Target, a polymerase nucleotidyl transferase domain-containing protein from Gammaproteobacteria (possibly just one domain): MKISDNGLPVVGATARTLGIRSDIDILVISGKVKPNTGGMSVSPPPPYNLPTHRRPAAFGGTGKDPIWKINVVCLSAFQLQYRPDPLQPNKHGFIEPITEMPFEQYQQAIAATLHEWALTGHQK

Starting nanobody (VHH): QVQLQESGGGLVQAGGSLRLSCTTSGLGYYIYLMSWFRQAPGEEREFVGAINIYDGVTDYADSVKGRFTISRDNAKNTFYLQMNSLKTEDTAVYYCAATVYRRDDFFGKRIYWGQGTQVTVSS

Folding the sequences together gives this model.
């Protein structure tokens, strides 16, 4: 994948990162989503915590997309939060709504973070 | 694959009780949320309640709070819906659902549904 020439983050697969799927990525109840019921999957650092096919060869993976990162402290401005996955807290977590909200609002909140994502600085 | 099978449905008088069971099977996934839904004829599927597998926290629809209780038996891969003080408006097909992700790829998320069990509450 080609990195954007203007330095703005390129979300390589909008369907992958910004296309939250109802009742797949997060449970939708009467058109609303809640904390602790799913969310956009992410990994805490380092990049090796991502599954093998989700990271490029520079990080021992088989994926072809670069890895993007976001500082979780910015999430509250979008009414989002990071929740570690209690089953695998060192490898997986969710970006989830901070409180119950309409599913469309959650989708738009995720999309609004686009400009907060940055490429990792250790591409080889 | 995760497979879900509901059981315990039937005919019951108003004011009575039933306990539904949902047995899970399958390998290669972690289940992180179990849910119950119901659907009456001509209506949309309605949320009944859910249990977070890790911490056991439950949540219920307002229409069933105080009457229905979700529980699990960790040793048997079985989840229950205890329904007390049943009303005729509780008549529906009840479905369990498992929200899961692949053990080797947490982006591999799915929701699996059971086939449903009929609950009929007569007056």
């Amino acid at each position: 994948m080609k990195i954007s020439d203007n330095g703005l983050p390129v979300v390589g697969a909008t369907a992958r990162t910004l296309g939250i799927r109802s009742d797949i990525d997060i449970l939708v109840i009467s058109g609303k989503v809640k904390p602790n019921t799913g969310g956009m999957s992410v990994s805490p650092p380092p990049p090796y915590n991502l599954p093998t096919h989700r990271r490029p060869a520079a990080f021992g993976g088989t994926g072809k997309d670069p890895i993007w990162k976001i500082n979780v402290v910015c999430l509250s401005a979008f009414q989002l939060q990071y929740r570690p996955d209690p089953l695998q807290p060192n490898k997986h977590g969710f970006i989830e709504p901070i409180t119950e909200m309409p599913f469309e609002q959650y989708q738009q909140a995720i999309a609004a973070t686009l400009h907060e994502w940055a490429l990792t600085g250790h591409q080889k | 694959q995760v497979q879900l099978q509901e059981s315990g449905g039937g005919l019951v008088q108003a004011g009575g009780s039933l306990r539904l069971s949902c047995t899970t099977s399958g390998l290669g996934y972690y289940i992180y949320l179990m849910s119950w839904f119901r659907q009456a004829p001509g209506e949309e599927r309605e949320f009944v309640g859910a249990i977070n597998i890790y911490d056991g926290v439950t949540d219920y629809a307002d229409s069933v709070k105080g009457r229905f209780t979700i529980s699990r038996d960790n040793a048997k891969n079985t989840f229950y819906l205890q329904m007390n003080s049943l009303k005729t408006e509780d008549t529906a097909v009840y479905y369990c659902a498992a929200t899961v992700y692949r053990r080797d790829d947490f982006f591999g998320k799915r929701i699996y549904w059971g086939q449903g069990t009929q609950v009929t509450v007569s007056s």

Much of the target site is loop, including D23 to I29, K34 to G39 and D85 to H92, with S41 and F94 on strands and H53 and R54 in a helix. The nanobody engages it with all three CDRs and a little framework; numbering is sequential along each chain. All structures and binding outcomes here come from computation, and none has been measured.

## Candidate 1: position 101

Y101->R in CDR3 is predicted to weaken binding greatly. The tyrosine hydrogen-bonds to target D85 and Q88 and lies against H92. Arginine might seem a natural partner for D85, but the model cannot place this complex reliably, so there are no new contacts to interpret. The lead stays unchanged.

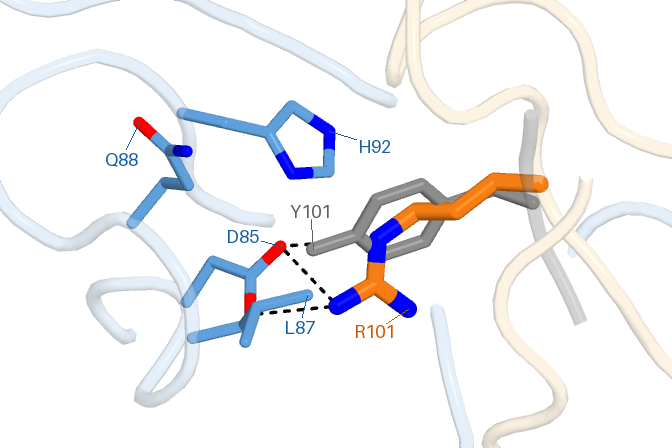
Y101->R with target D85, L87, Q88 and H92; the old side chain is gray, the new one orange and the target residues blue. These views use one predicted model apiece and draw its polar contacts as dashes; the description keeps to bonds found in a majority of the models.

## Candidate 2: position 111

I111->L in CDR3 leaves predicted affinity about level. Isoleucine touches target D23 and I24, while its isomer reaches only D23. Reshaping this small hydrophobe seems to matter little, and isoleucine stays.

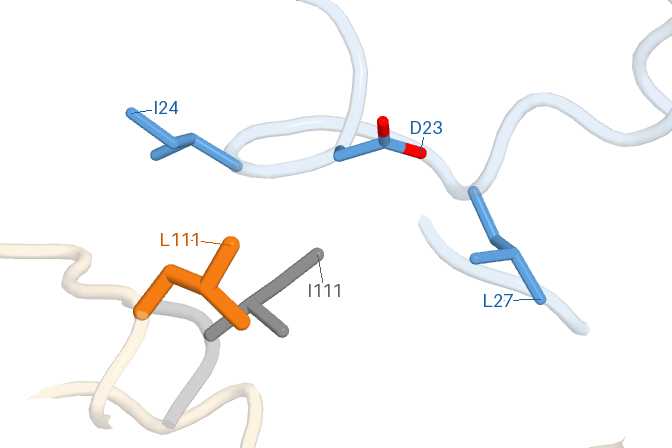
I111->L beside target D23, I24 and L27.

## Candidate 3: position 54

With Y54->G in CDR2, the modelled interface improves. The ring rested against target P86 and L87, which glycine only grazes. Binder D55 now meets P86, and the F107 backbone hydrogen-bonds to target R21, although binder Y30 loses its hold on L87. Perhaps removing the ring lets the loop settle more comfortably. This becomes the current lead.

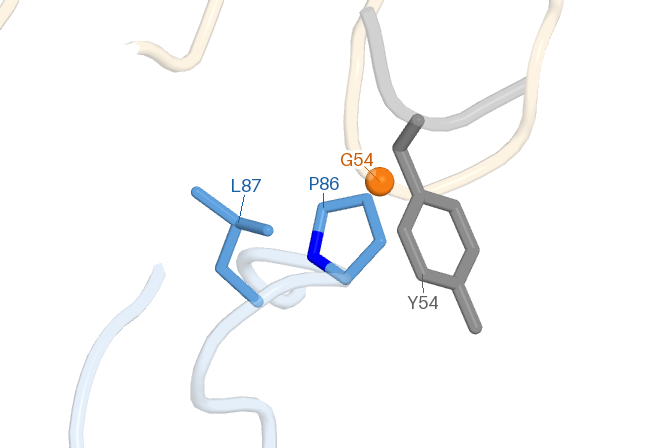
Y54->G beside target P86 and L87.

## Candidate 4: positions 99 and 108

T99->N + G108->D, both in CDR3, is predicted to boost binding. Neither original residue had a stable contact. The N99 amide hydrogen-bonds to the backbone of target D23, and D108 brings a negative charge to the edge of target R54, while the bond to R21 disappears. Either mutation could be responsible, and both are carried forward.

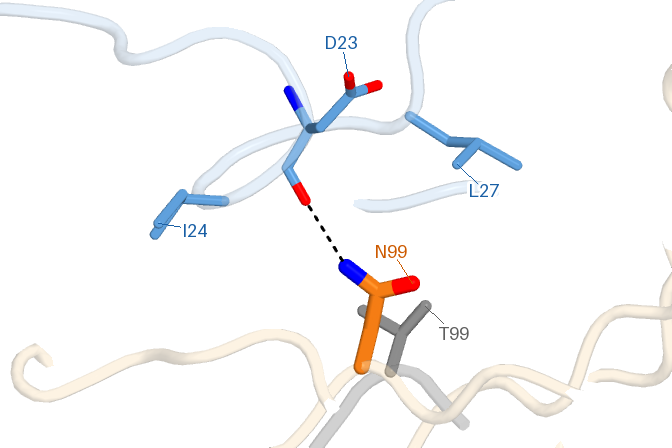
T99->N with target D23, I24 and L27.

## Candidate 5: position 105

Predicted affinity falls with D105->F in CDR3. The aspartate sits against target P51, hydrogen-bonds to H53 and forms a salt bridge with R54. Phenylalanine keeps only a nonpolar contact with H53, and nearby binder residues lose hydrogen bonds too. A ring apparently cannot replace a carboxylate at this basic patch, so D105 stays.

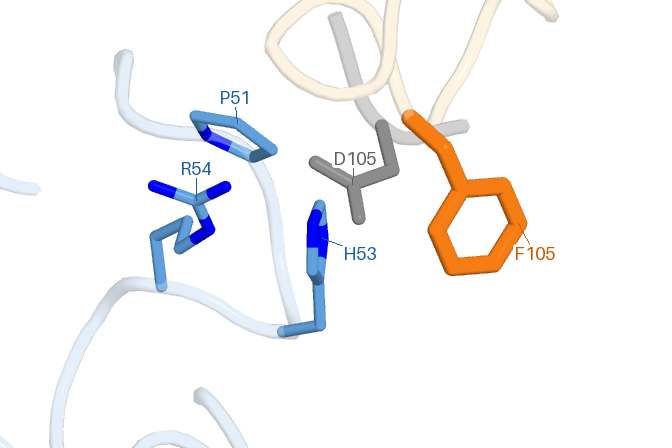
D105->F with target P51, H53 and R54.

## Candidate 6: position 108

D108->E makes no appreciable difference to predicted binding. The longer side chain turns a glancing contact with target R54 into a salt bridge. That may add little because binder D105 already pairs with this arginine. The current lead keeps D108.

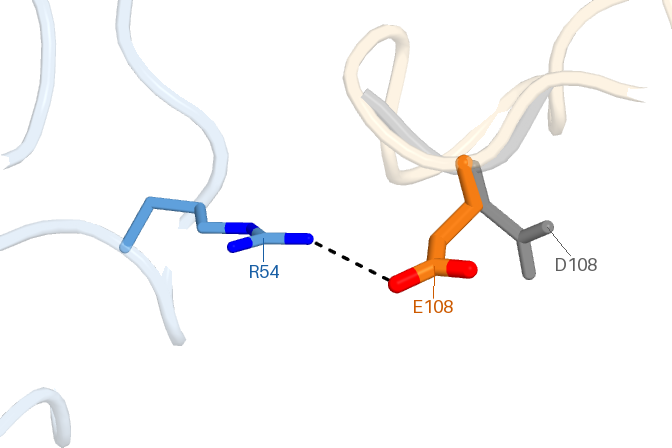
D108->E beside target R54.

## Candidate 7: positions 53 and 106

For I53->V + F106->Y, the modelled interface holds steady. In CDR2, valine gives up a faint contact with target L87. In CDR3, tyrosine stays against target S41, P51 and H92, exchanges L50 for V42, and trades a backbone hydrogen bond to S41 for a bond to S43. The gains and losses may cancel, and neither mutation is kept.

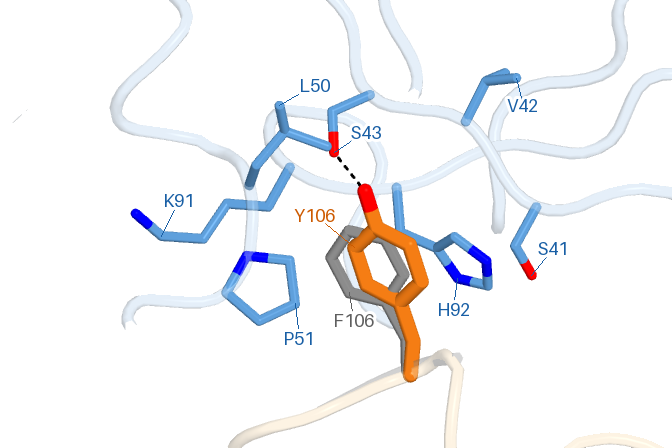
F106->Y among target S41, V42, S43, L50, P51, K91 and H92.

## Candidate 8: positions 101 and 109

Y101->D + K109->S is predicted to diminish binding sharply. Aspartate loses the tyrosine's hydrogen bonds and puts a negative charge next to target D85. Lysine, also in CDR3, made a salt bridge with target D25 and hydrogen bonds to S41 and the G39 backbone, all of which the short serine forfeits. Both changes look costly, though their shares cannot be separated, and both are dropped.

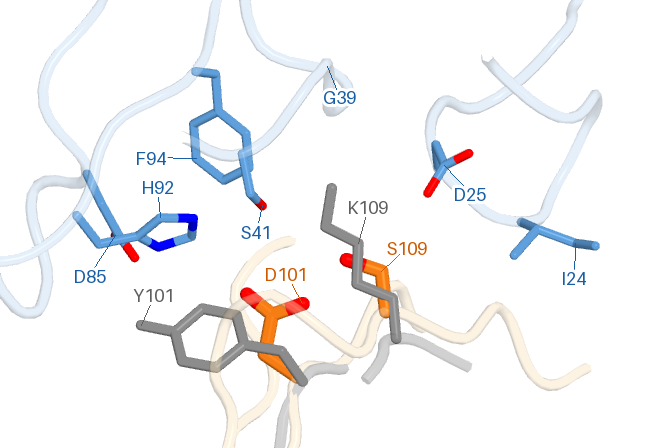
Y101->D + K109->S with target I24, D25, G39, S41, D85, H92 and F94.

## Candidate 9: position 53

Predicted affinity is essentially unchanged by I53->L. Both side chains merely brush target L87, so moving the branch has little to act on. Isoleucine remains.

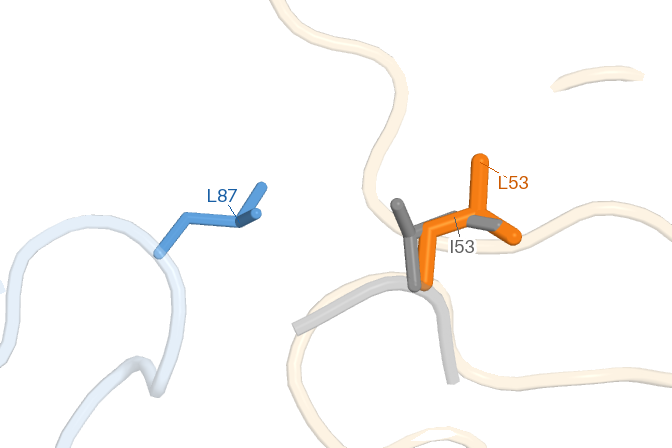
I53->L near target L87.

## Candidate 10: position 32

Y32->W in CDR1 has no clear effect on predicted binding. Tyrosine leans on target F94, whereas the larger indole lies against T37 and G38, and binder L33 loses its contact with T37. This looks like one patch of surface exchanged for another, and Y32 is retained.

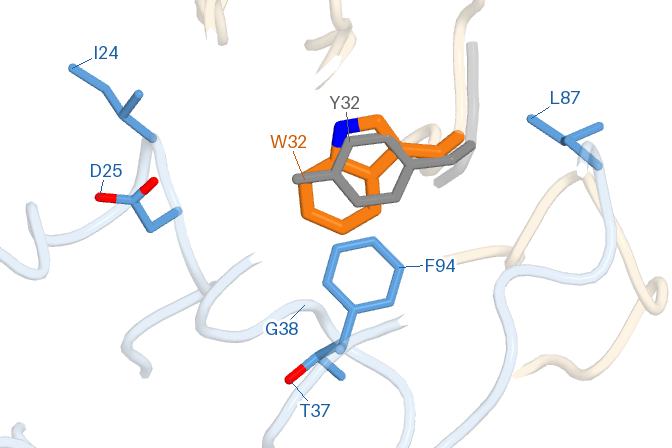
Y32->W with target I24, D25, T37, G38, L87 and F94.

## Candidate 11: position 105

The modelled interface deteriorates badly with D105->V. Like phenylalanine, valine touches only target H53, without the hydrogen bond or the salt bridge to R54. Since a small and a large hydrophobe both do poorly, the missing carboxylate is a likelier cause than bulk. D105 stays.

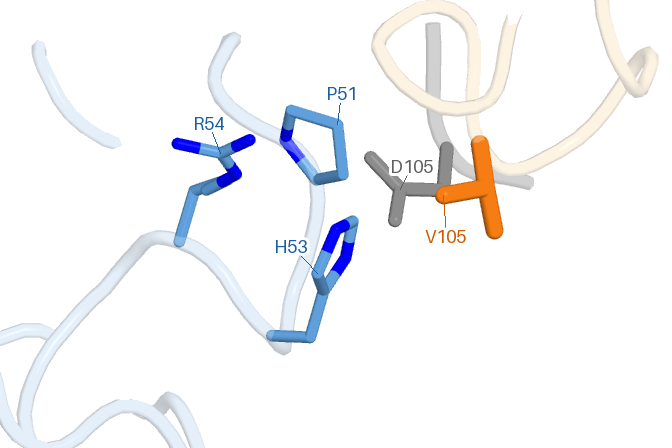
D105->V with target P51, H53 and R54.

## Candidate 12: positions 107 and 110

F107->W + R110->N, both in CDR3, leaves predicted binding much as it was. Tryptophan keeps the phenylalanine's contacts with target S41, L50, P51 and R54 and extends to A13 and V42. Position 110 only skims target I24 with either residue. The pocket seems to have room for a larger ring, but the pair brings no net benefit and is set aside.

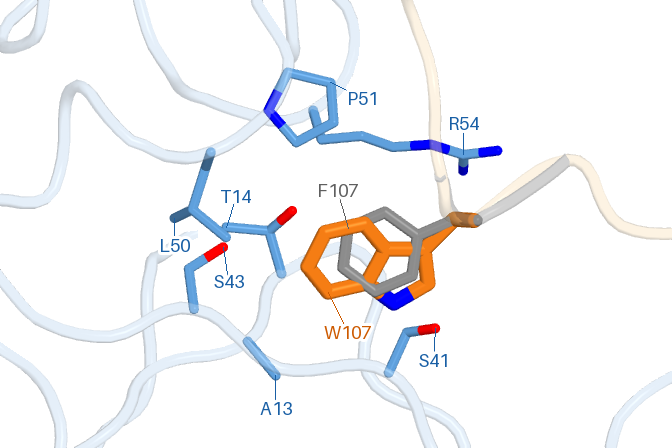
F107->W among target A13, T14, S41, S43, L50, P51 and R54.

## Candidate 13: positions 32 and 108

With Y32->F + D108->H, predicted affinity hardly moves. Phenylalanine keeps target F94 and adds G38, while histidine stays at the fringe of R54. This suggests that neither the hydroxyl at 32 nor the negative charge at 108 is essential. The current lead stands.

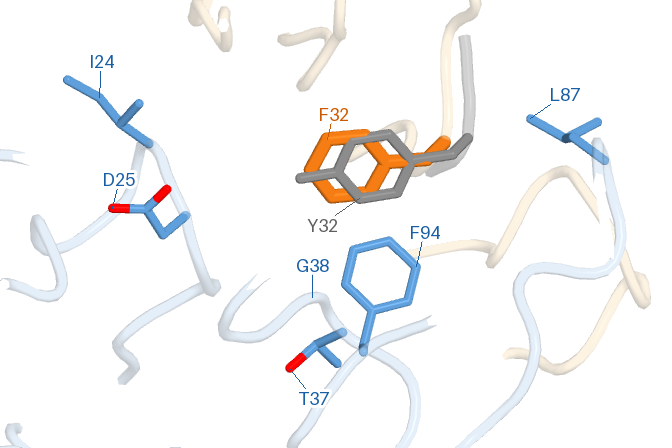
Y32->F with target I24, D25, T37, G38, L87 and F94.

## Candidate 14: positions 30 and 101

Y30->D + Y101->W is predicted to weaken binding severely. In CDR1, aspartate loses the light contacts Y30 had with target L87 and Q88. Tryptophan lies against target D85, L87 and H92 but lacks the hydrogen bonds to D85 and Q88, and binder D105 loses its bond to H53. Losing the hydroxyl at 101 is a plausible cause, though D30 may contribute. Neither mutation is adopted.

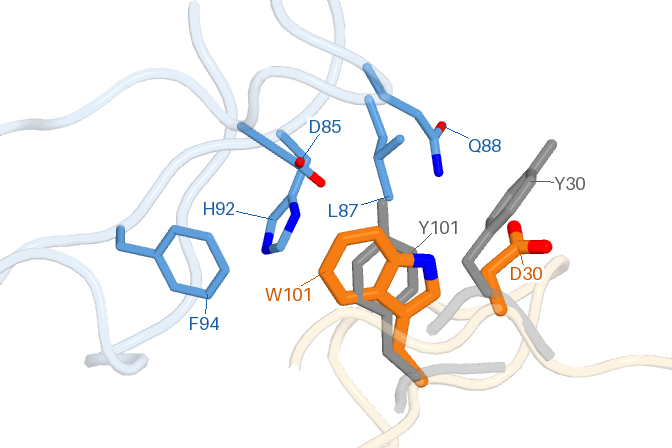
Y30->D + Y101->W with target D85, L87, Q88, H92 and F94.

## Candidate 15: position 111

Predicted affinity rises with I111->Y. In the current lead, isoleucine has only a marginal contact with target D23. Tyrosine spreads across D23, I24 and L27, and framework F37 picks up target I29. The ring probably covers hydrophobic surface that isoleucine and leucine are too short to span. This is the new lead.

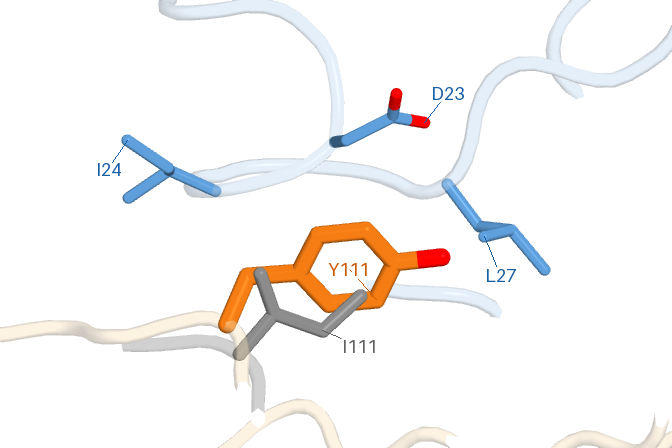
I111->Y with target D23, I24 and L27.

## Candidate 16: position 59

D59->E in CDR2 is neutral for predicted binding. Both acids form a salt bridge with target K34, and the extra contact from the longer chain seems to add little. D59 stays.

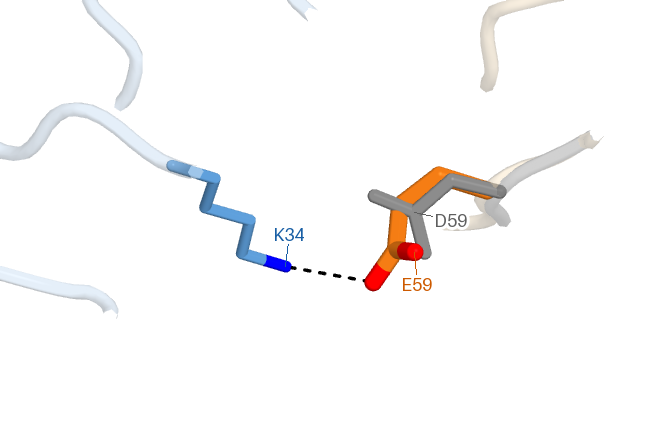
D59->E beside target K34.

## Candidate 17: position 53

After I53->S, the modelled interface is neither better nor worse. Serine is as peripheral to target L87 as isoleucine, and a new hydrogen bond from binder Y32 to the backbone of target D25 brings no evident gain. The mutation is not kept.

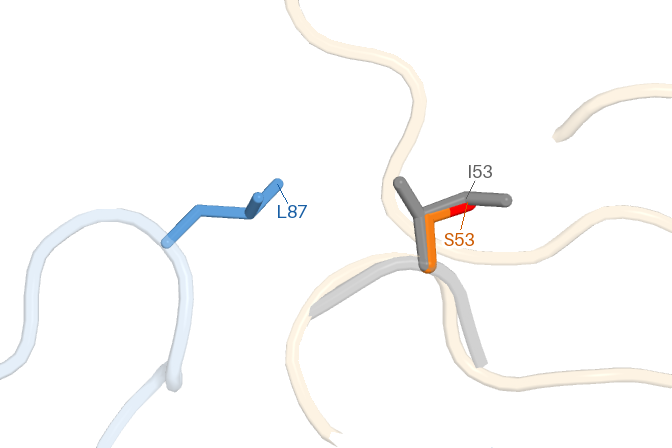
I53->S near target L87.

## What the predictions favor

The best design is candidate 15, carrying Y54->G + T99->N + G108->D + I111->Y. Its interface is modelled with confidence, and it is predicted to bind far more strongly than the starting nanobody.

Final nanobody: QVQLQESGGGLVQAGGSLRLSCTTSGLGYYIYLMSWFRQAPGEEREFVGAINIGDGVTDYADSVKGRFTISRDNAKNTFYLQMNSLKTEDTAVYYCAANVYRRDDFFDKRYYWGQGTQVTVSS

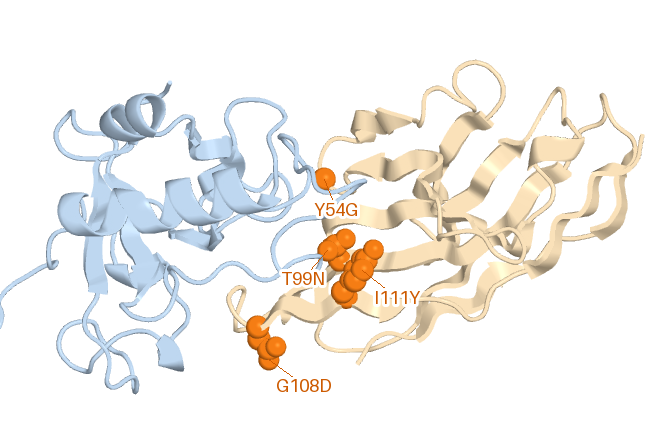
The final complex, with the target pale blue, the binder pale orange and side chains that differ from the start as orange spheres.

CDR3 carries most of the interface. The predictions favor tyrosine at 101, bonding to target D85 and Q88, and aspartate at 105, facing target H53 and R54. They also support keeping K109 opposite target D25, although it was only replaced in a pair. Aromatic rings at 106 and 107 cover target S41, L50 and P51, with some latitude in size. Tyrosine at 111 spans target I24 and L27, and N99 reaches the D23 backbone.

In CDR2, glycine is preferred over tyrosine at 54, and either acid at 59 pairs with target K34. Position 32 accepts the aromatics tried, and 53 and 108 appear tolerant. The changes to avoid are hydrophobes at 105 and replacements for Y101, above all an acid placed beside target D85 together with loss of the lysine at 109.